Nanobody mutations against a bacterial DUF3240 family protein

The target is a bacterial DUF3240 family protein, or possibly one domain of it: MKFLIITSVKEHEKDVLNLFKKAKITAFSDVDINGFKTNSAENLIDNWFSNSTDKIRSTLFFTFTEKEKIAVLLEAFKQFNQQKNLINPLRAIVLDVAQFI

The starting design is a nanobody: EVQLVESGGGLVQAGGSLRLSCAASGFIFDDDVAYWYRQAPGKEREWVAAIFGRSTAIYADSVKGRFTISRDNSKNTVYLQMNSLKPEDTAVYYCNVDLDDDDGNTKDYWGQGTQVTVSS

Predicted starting complex, target first:
């Protein structure tokens, strides 16, 4: 049993759903999120005079699934990111589950 | 009409080899992802292998090093070479493809399956 977290910019939300179908993932949850990218600490003075913060509308998906489906999904995500040469690639994090109910 | 037809199954002794074929009609393999699944009696269908594009292949741990998935786009066919077969590999093997439709939705297609029986 693994826990999978995926983040995607909103314009790729349908692509993630199609990739879930390819990996035979039939149960998952999603939530709308904002992705933030702030300037480095070295640029704090410059940011102080700037009103802009990079905010990217995104979706977080999560599911509990077995490692075989994750293997398929991760390769599918890799192919998608490479084929599209994305500025904002799909991100996936796989965690071990110590306990569940 | 999309159709997938598996062939090449049969009875083989443990340690033997078989090559399964999945012939496709109603579409032409290109950058599609093709899969092999199997289902033993009384068990859930399980993933065996996938091929992405022409040559990027991934495998379930239970078959890694023994099975090889490949495709020949000139014959519109996906193969599963099964070596060092074990009784645990006994199952109906299914070819599967997920195709995008005109609306950008993914549709799931399965073949009828081919029986592989590995005797001890």

The effects described come from structure prediction, so neither the poses nor the outcomes are measured, and real binding may differ. Numbering is sequential along each chain, with no antibody scheme applied.

The nanobody lies across two mostly helical stretches of the target. Its CDR3 loop meets target Lys14, Asn18, Lys21, Lys22 and the loop residue Lys24. Its CDR2 rests against target Val72, Glu75, Ala76 and Gln79, while CDR1 and the framework add contacts on both stretches. Each trial mutates the best design so far and is compared with it.

Trial 1. Problem: Binder Asn105, in CDR3, hydrogen-bonds to target Lys14. Would p.Asn105Tyr be preferred over the starting design for engaging the target?

Solution: No; neither is predicted to bind better. Tyr105 finds no lasting contact, which suggests that the bond to Lys14 is dispensable. The starting design stays.

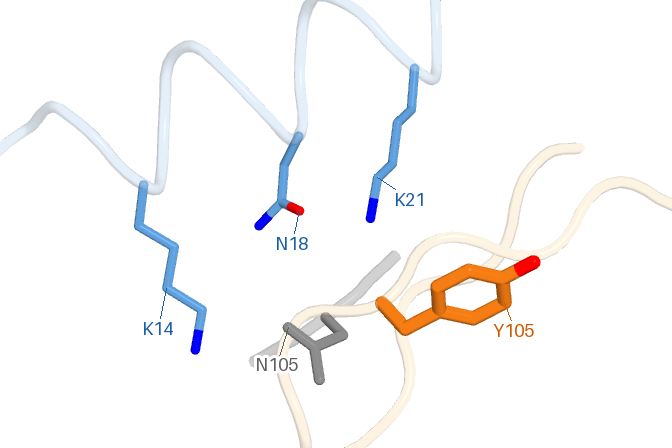
p.Asn105Tyr near target Lys14, Asn18 and Lys21, with the old side chain gray, the new one orange and target residues blue. Throughout, dashed lines are the polar contacts of just the one model drawn; the text goes by what most predictions agree on, which may be fewer bonds.

Trial 2. Problem: In CDR3, Thr106 hydrogen-bonds to target Asn18 and lies against Asn18, Lys21 and Lys22. What is the expected binding outcome of p.Thr106Ala?

Solution: Probably unchanged binding. Ala106 loses Asn18 and Lys22 but touches Lys21 and bonds to it through the binder backbone. The threonine hydroxyl appears unnecessary. The mutation is not kept.

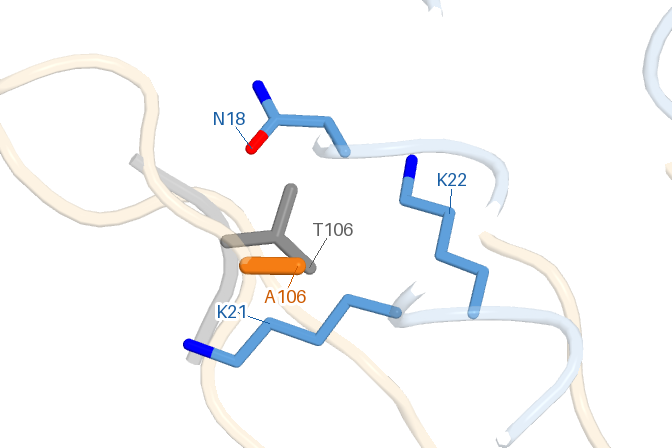
p.Thr106Ala beside target Asn18, Lys21 and Lys22.

Trial 3. Problem: CDR2's Thr56 rests on target Glu75, and Thr106 bonds to target Asn18. How does predicted binding shift, if at all, with p.Thr56Ser/p.Thr106Val?

Solution: It doesn't shift. Ser56 hydrogen-bonds to Glu75, and binder Ile58 gains target Ala71. Val106, shaped like threonine, keeps the packing without the hydrogen bond. These changes may cancel or simply matter little, and neither mutation is kept.

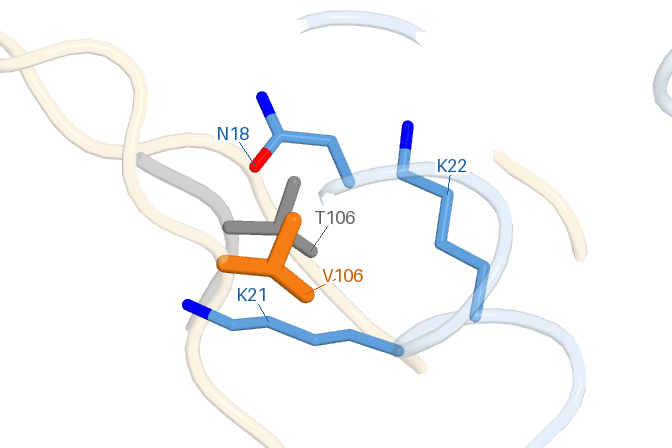
p.Thr106Val beside target Asn18, Lys21 and Lys22.

Trial 4. Problem: In CDR3, Asn96 hydrogen-bonds to target Lys24, the Gly104 backbone to Asn18, and Asn105 to Lys14. Is predicted binding preserved, improved or reduced following p.Asn96Asp/p.Gly104Ala/p.Asn105Asp?

Solution: Greatly reduced, with no reliable pose to inspect. Adding acids near target lysines is not enough here. Glycine may permit a backbone turn that alanine resists, but no single mutation can be blamed. The starting design stays.

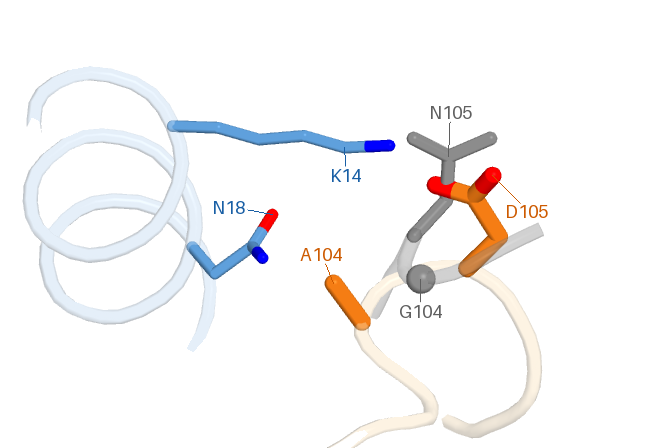
p.Gly104Ala/p.Asn105Asp near target Lys14 and Asn18.

Trial 5. Problem: CDR2's Phe52 touches target Glu75, Ala76 and Gln79, while CDR3's Asn96 and Asp108 hold target Lys24 by a hydrogen bond and a salt bridge. Would p.Phe52Trp/p.Asn96Phe/p.Asp108Tyr be preferred over the best design so far?

Solution: No; neither is predicted to bind better. The binder adopts a different pose, with Trp52 against target Leu19, Lys22, Val72 and Ala76, and no persistent contact from Phe96 or Tyr108. The broad tryptophan ring may offset the lost polar bonds. The variant is set aside.

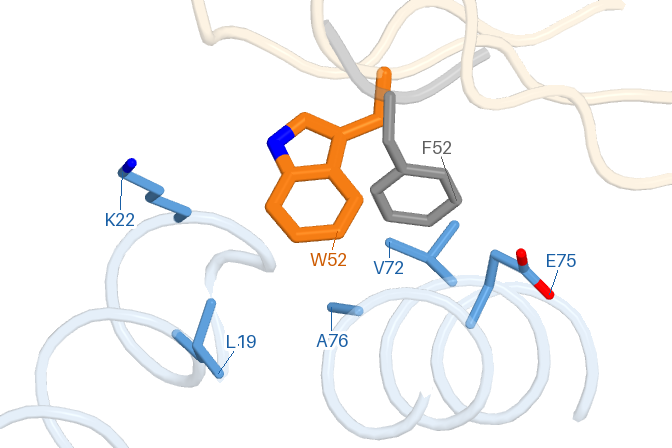
p.Phe52Trp among target Leu19, Lys22, Val72, Glu75 and Ala76.

Trial 6. Problem: CDR1's Tyr35 bonds to the backbone of target Lys22 and touches Val72. Binder Thr56 meets target Glu75, and Asn96 bonds to Lys24. What is the expected binding outcome of p.Tyr35Leu/p.Thr56His/p.Asn96Gly?

Solution: Probably much diminished binding. The model cannot place the variant with confidence. Neither leucine nor glycine can supply the original side-chain hydrogen bonds, a plausible cause, though His56 could also contribute. Nothing is carried forward.

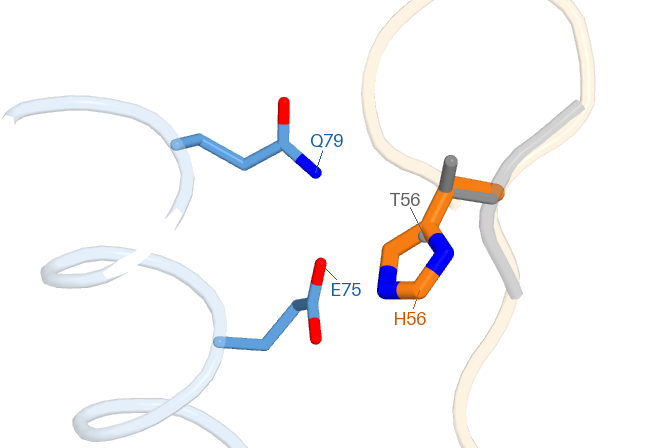
p.Thr56His near target Glu75 and Gln79.

Trial 7. Problem: Ile58, in CDR2, sits against target Val72. How does predicted binding shift, if at all, with p.Ile58Phe?

Solution: It shifts upward. Phe58 covers both Ala71 and Val72, and its ring probably buries more of this nonpolar helix face. The gain comes although binder Tyr35 and Trp47 leave Val72 and Asp61 approaches the like-charged target Glu68. Tyr35 also picks up target Lys24. This becomes the best design so far.

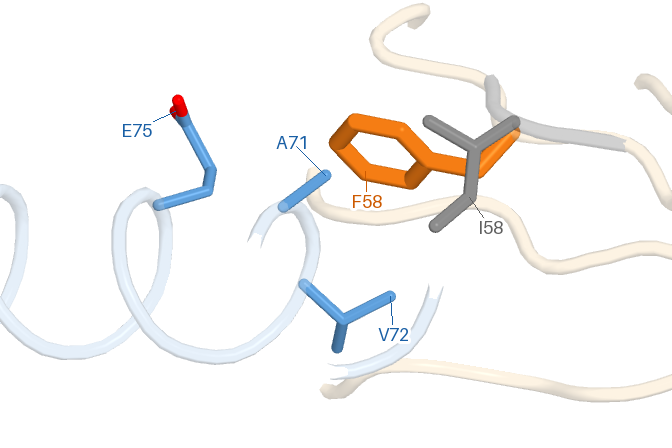
p.Ile58Phe beside target Ala71, Val72 and Glu75.

Trial 8. Problem: Binder Phe58 covers target Ala71 and Val72, neighboring Tyr59 grazes Glu68, and CDR3's Asp100 forms a salt bridge with Lys22. Is predicted binding preserved, improved or reduced following p.Phe58Tyr/p.Tyr59Asn/p.Asp100Gly?

Solution: Greatly reduced, and no dependable pose emerges. Gly100 cannot pair with the lysine, and Asn59 might support CDR2 less well, but their effects are not separated. The Phe58 design stays.

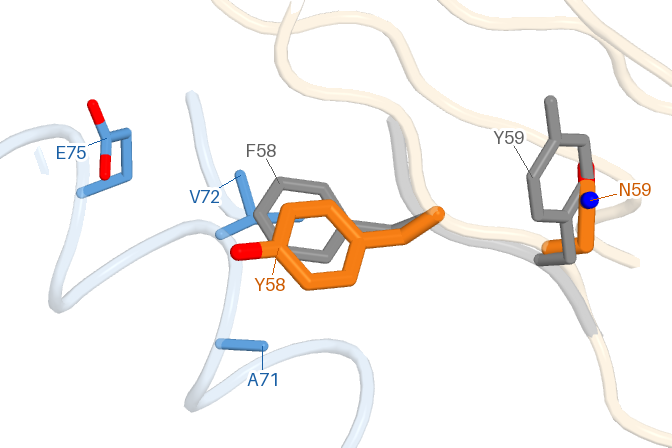
p.Phe58Tyr/p.Tyr59Asn near target Ala71, Val72 and Glu75.

Trial 9. Problem: In CDR1, Asp31 brushes target Gln79 and Asp32 brushes Lys22; Phe58 covers target Ala71 and Val72. Would p.Asp31Glu/p.Asp32Gly/p.Phe58Tyr be preferred over the best design so far?

Solution: No; neither is predicted to bind better. Glu31 remains marginal, Gly32 has no stable contact, Tyr58 retains Ala71, and binder Phe52 loses Gln79. Tyrosine seems tolerable at 58, pointing to the other mutations in trial 8. The variant is not kept.

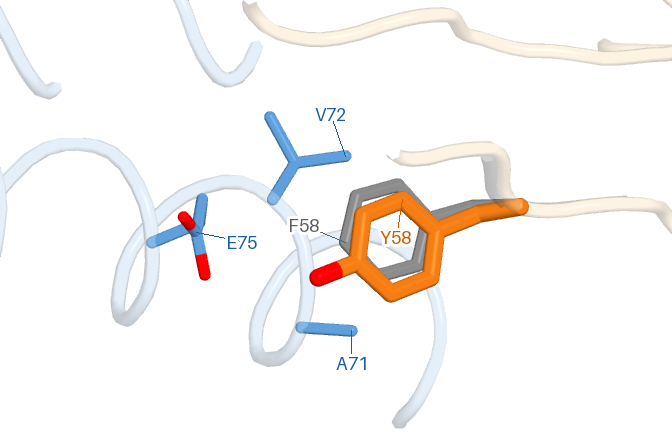
p.Phe58Tyr beside target Ala71, Val72 and Glu75.

Trial 10. Problem: Binder Phe58 lies on target Ala71 and Val72, and Asp100 pairs with Lys22. What is the expected binding outcome of p.Phe58Ile/p.Asp100Arg?

Solution: Probably diminished binding, with an uncertain pose. Returning to isoleucine undoes the favorable change of trial 7, and arginine may be repelled by Lys22, though its share is unknown. Phe58 and Asp100 stay.

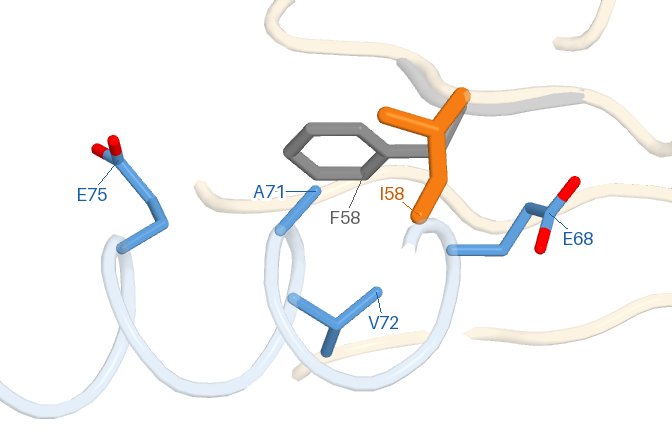
p.Phe58Ile near target Glu68, Ala71, Val72 and Glu75.

Trial 11. Problem: In CDR2, Phe52 touches target Glu75, Ala76 and Gln79, and Thr56 touches Glu75. How does predicted binding shift, if at all, with p.Phe52Ile/p.Thr56Ser?

Solution: It shifts upward. Ile52 trades Gln79 for the nonpolar Val72, while Ser56 stays against Glu75 and hydrogen-bonds to it. Isoleucine may fit the helix more snugly, leaving serine to serve the acid. Neither is tested alone, so the credit goes to the pair, and both are carried forward.

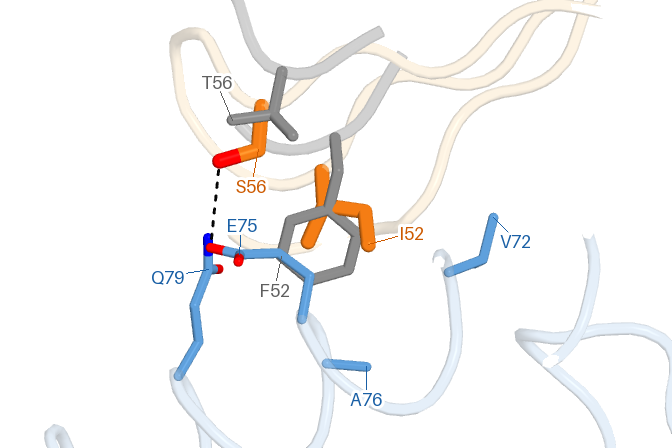
p.Phe52Ile/p.Thr56Ser against target Val72, Glu75, Ala76 and Gln79.

Trial 12. Problem: CDR1's Val33 touches target Val72, while CDR3's Asp98 lies against target Lys22 and forms a salt bridge with Lys24. Is predicted binding preserved, improved or reduced following p.Val33Phe/p.Asp98Val?

Solution: Preserved. Phe33 spans target Lys22, Ala23, Val72 and Ala76, and Val98 keeps Lys22 but gives up the salt bridge. Elsewhere, binder Asp61 pairs with target Lys67 and Asp31 leaves Gln83. Gains and losses may balance, and the trial 11 design stays.

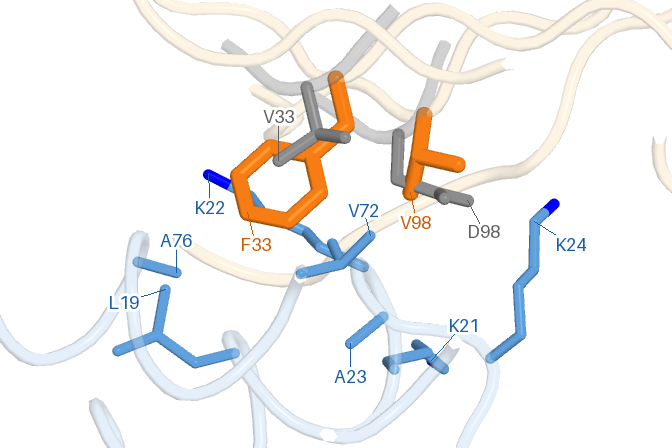
p.Val33Phe/p.Asp98Val among target Lys22, Ala23, Lys24, Val72 and Ala76.

Trial 13. Problem: Binder Val33 touches target Val72, Tyr59 skims Glu68, and the Gly104 backbone bonds to Asn18. Would p.Val33Asn/p.Tyr59Phe/p.Gly104Ser be preferred over the best design so far?

Solution: No, the best design so far is predicted to bind far better, and the variant has no trustworthy pose. Asn33 would put a polar group on a nonpolar patch, and losing Gly104 echoes trial 4. Both are suspects, but neither is isolated. Nothing is kept.

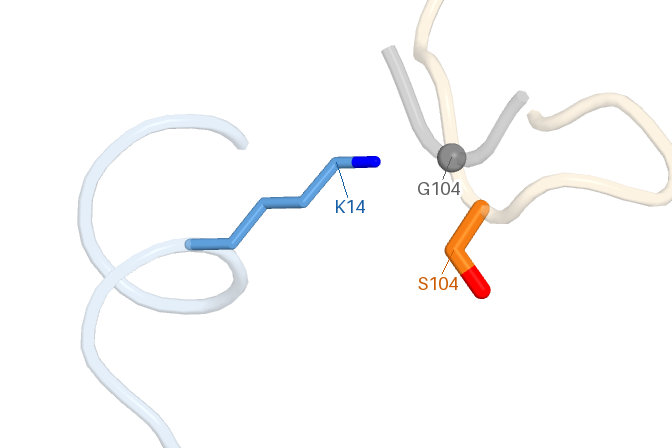
p.Gly104Ser near target Lys14.

Trial 14. Problem: Binder Val33 touches target Val72, while Thr106 bonds to Asn18 and Lys21 and rests against them and Lys22. What is the expected binding outcome of p.Val33Phe/p.Thr106Val?

Solution: Probably unchanged binding. Phe33 reaches target Leu19, Lys22, Ala23, Val72 and Ala76. Val106 keeps its packing but loses the hydrogen bonds, and binder Asp31 slips off target Gln83. A wider contact area evidently need not improve the prediction. The variant is set aside.

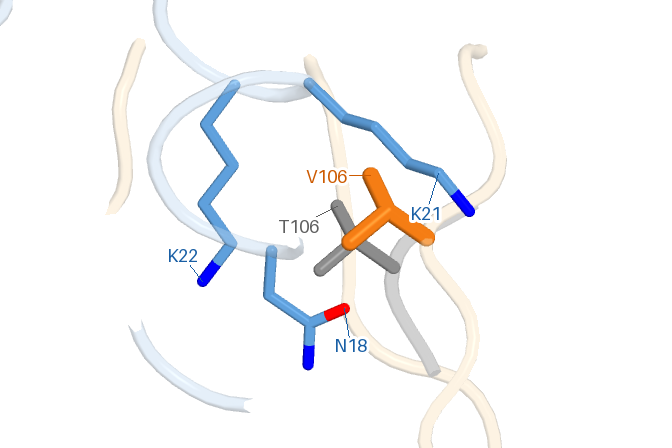
p.Thr106Val against target Asn18, Lys21 and Lys22.

Trial 15. Problem: Binder Asn96 and Asp108 both engage target Lys24, and Thr106 meets Asn18, Lys21 and Lys22. How does predicted binding shift, if at all, with p.Asn96Arg/p.Thr106Ser/p.Asp108Trp?

Solution: It shifts sharply downward, leaving no reliable pose. Position 106 has tolerated other small residues, so suspicion falls on the changes around Lys24. Trial 5 withstood losing the same partners in another pose, so the added positive charge of Arg96 may matter. The trial 11 design stays.

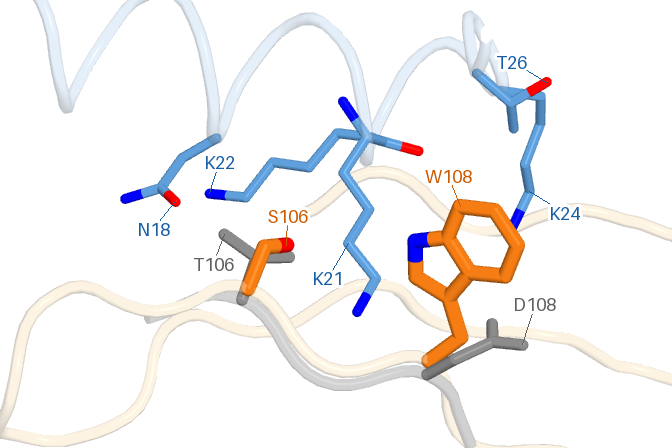
p.Thr106Ser/p.Asp108Trp near target Asn18, Lys21, Lys22 and Lys24.

Trial 16. Problem: Binder Phe58 now covers target Ala71, Val72 and Glu75. Is predicted binding preserved, improved or reduced following p.Phe58Ser?

Solution: Reduced. Ser58 bonds to the backbone of target Glu68 but abandons the ring's packing, and binder Lys64 comes near the like-charged target Lys67. The hydrogen bond apparently cannot replace the buried nonpolar surface. Phe58 stays.

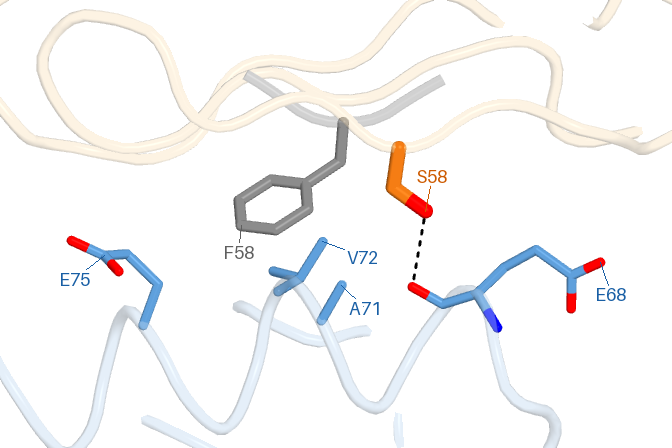
p.Phe58Ser beside target Glu68, Ala71, Val72 and Glu75.

Trial 17. Problem: CDR1's Phe29 has no lasting target contact. Binder Val33 touches target Val72, and Asp98 touches Lys22 and pairs with Lys24. Would p.Phe29Ser/p.Val33Phe/p.Asp98Val be preferred over the best design so far?

Solution: Yes, it is predicted to bind better, and all three mutations are kept. Phe33 bridges the helices at target Leu19, Lys22, Ala23, Val72 and Ala76, and Val98 rests on Lys22. The binder's Asp31 backbone gains a bond to Lys22 and Ser56 one to Gln79, while contacts with target Gln83 and Lys14, and Tyr37's with Lys24, disappear. Only Ser29 distinguishes this variant from trial 12, yet it makes no steady contact itself. It may act indirectly by letting CDR1 settle differently.

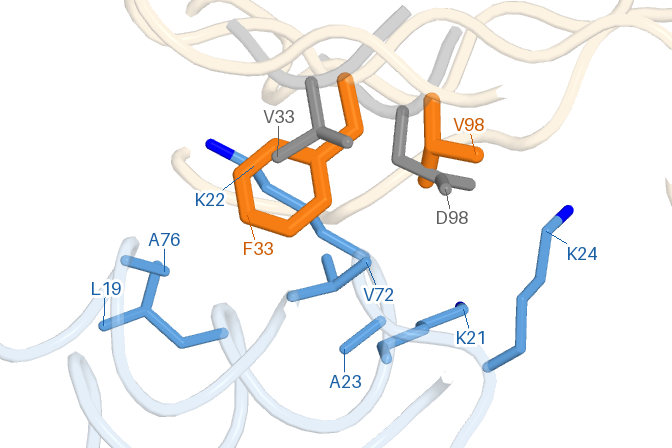
p.Val33Phe/p.Asp98Val among target Leu19, Lys22, Ala23, Lys24, Val72 and Ala76.

The best design overall carries p.Phe29Ser/p.Val33Phe/p.Phe52Ile/p.Thr56Ser/p.Ile58Phe/p.Asp98Val. It has a confidently modelled interface and is predicted to bind far better than the start: EVQLVESGGGLVQAGGSLRLSCAASGFISDDDFAYWYRQAPGKEREWVAAIIGRSSAFYADSVKGRFTISRDNSKNTVYLQMNSLKPEDTAVYYCNVVLDDDDGNTKDYWGQGTQVTVSS

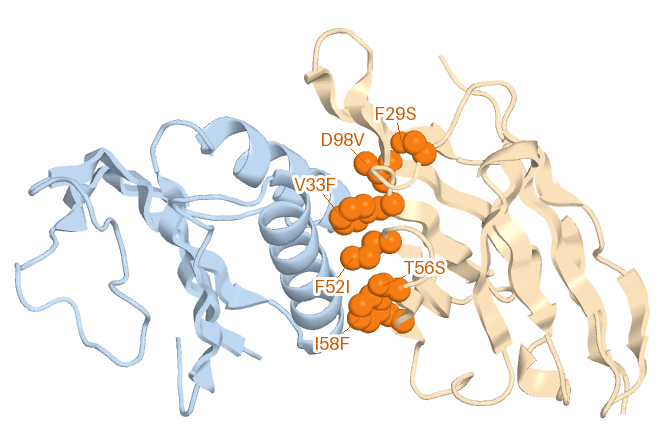
The whole final complex, with the target pale blue, the binder pale orange and side chains that differ from the start as orange spheres.

Against this target, the predictions favor nonpolar cover for Ala71, Val72 and Ala76, bordered by polar partners. The clearest case is an aromatic ring at binder position 58. Isoleucine at 52 is favored together with serine at 56, which bonds to target Glu75 and Gln79. Phenylalanine at 33 reaches across to target Leu19 and Ala23, but brings a gain only alongside Ser29 and Val98.

On the lysine-rich stretch, the favored design keeps Tyr35 bonded to the backbone of target Lys22, Asp100 paired with its side chain, and Asn96 and Asp108 on Lys24. Gly104 also looks worth keeping, although these residues are only ever changed in combinations. Positions 105 and 106 appear more forgiving. The predictions discourage a small polar residue at 58 and, less certainly, asparagine at 33 or arginine facing the target's lysines.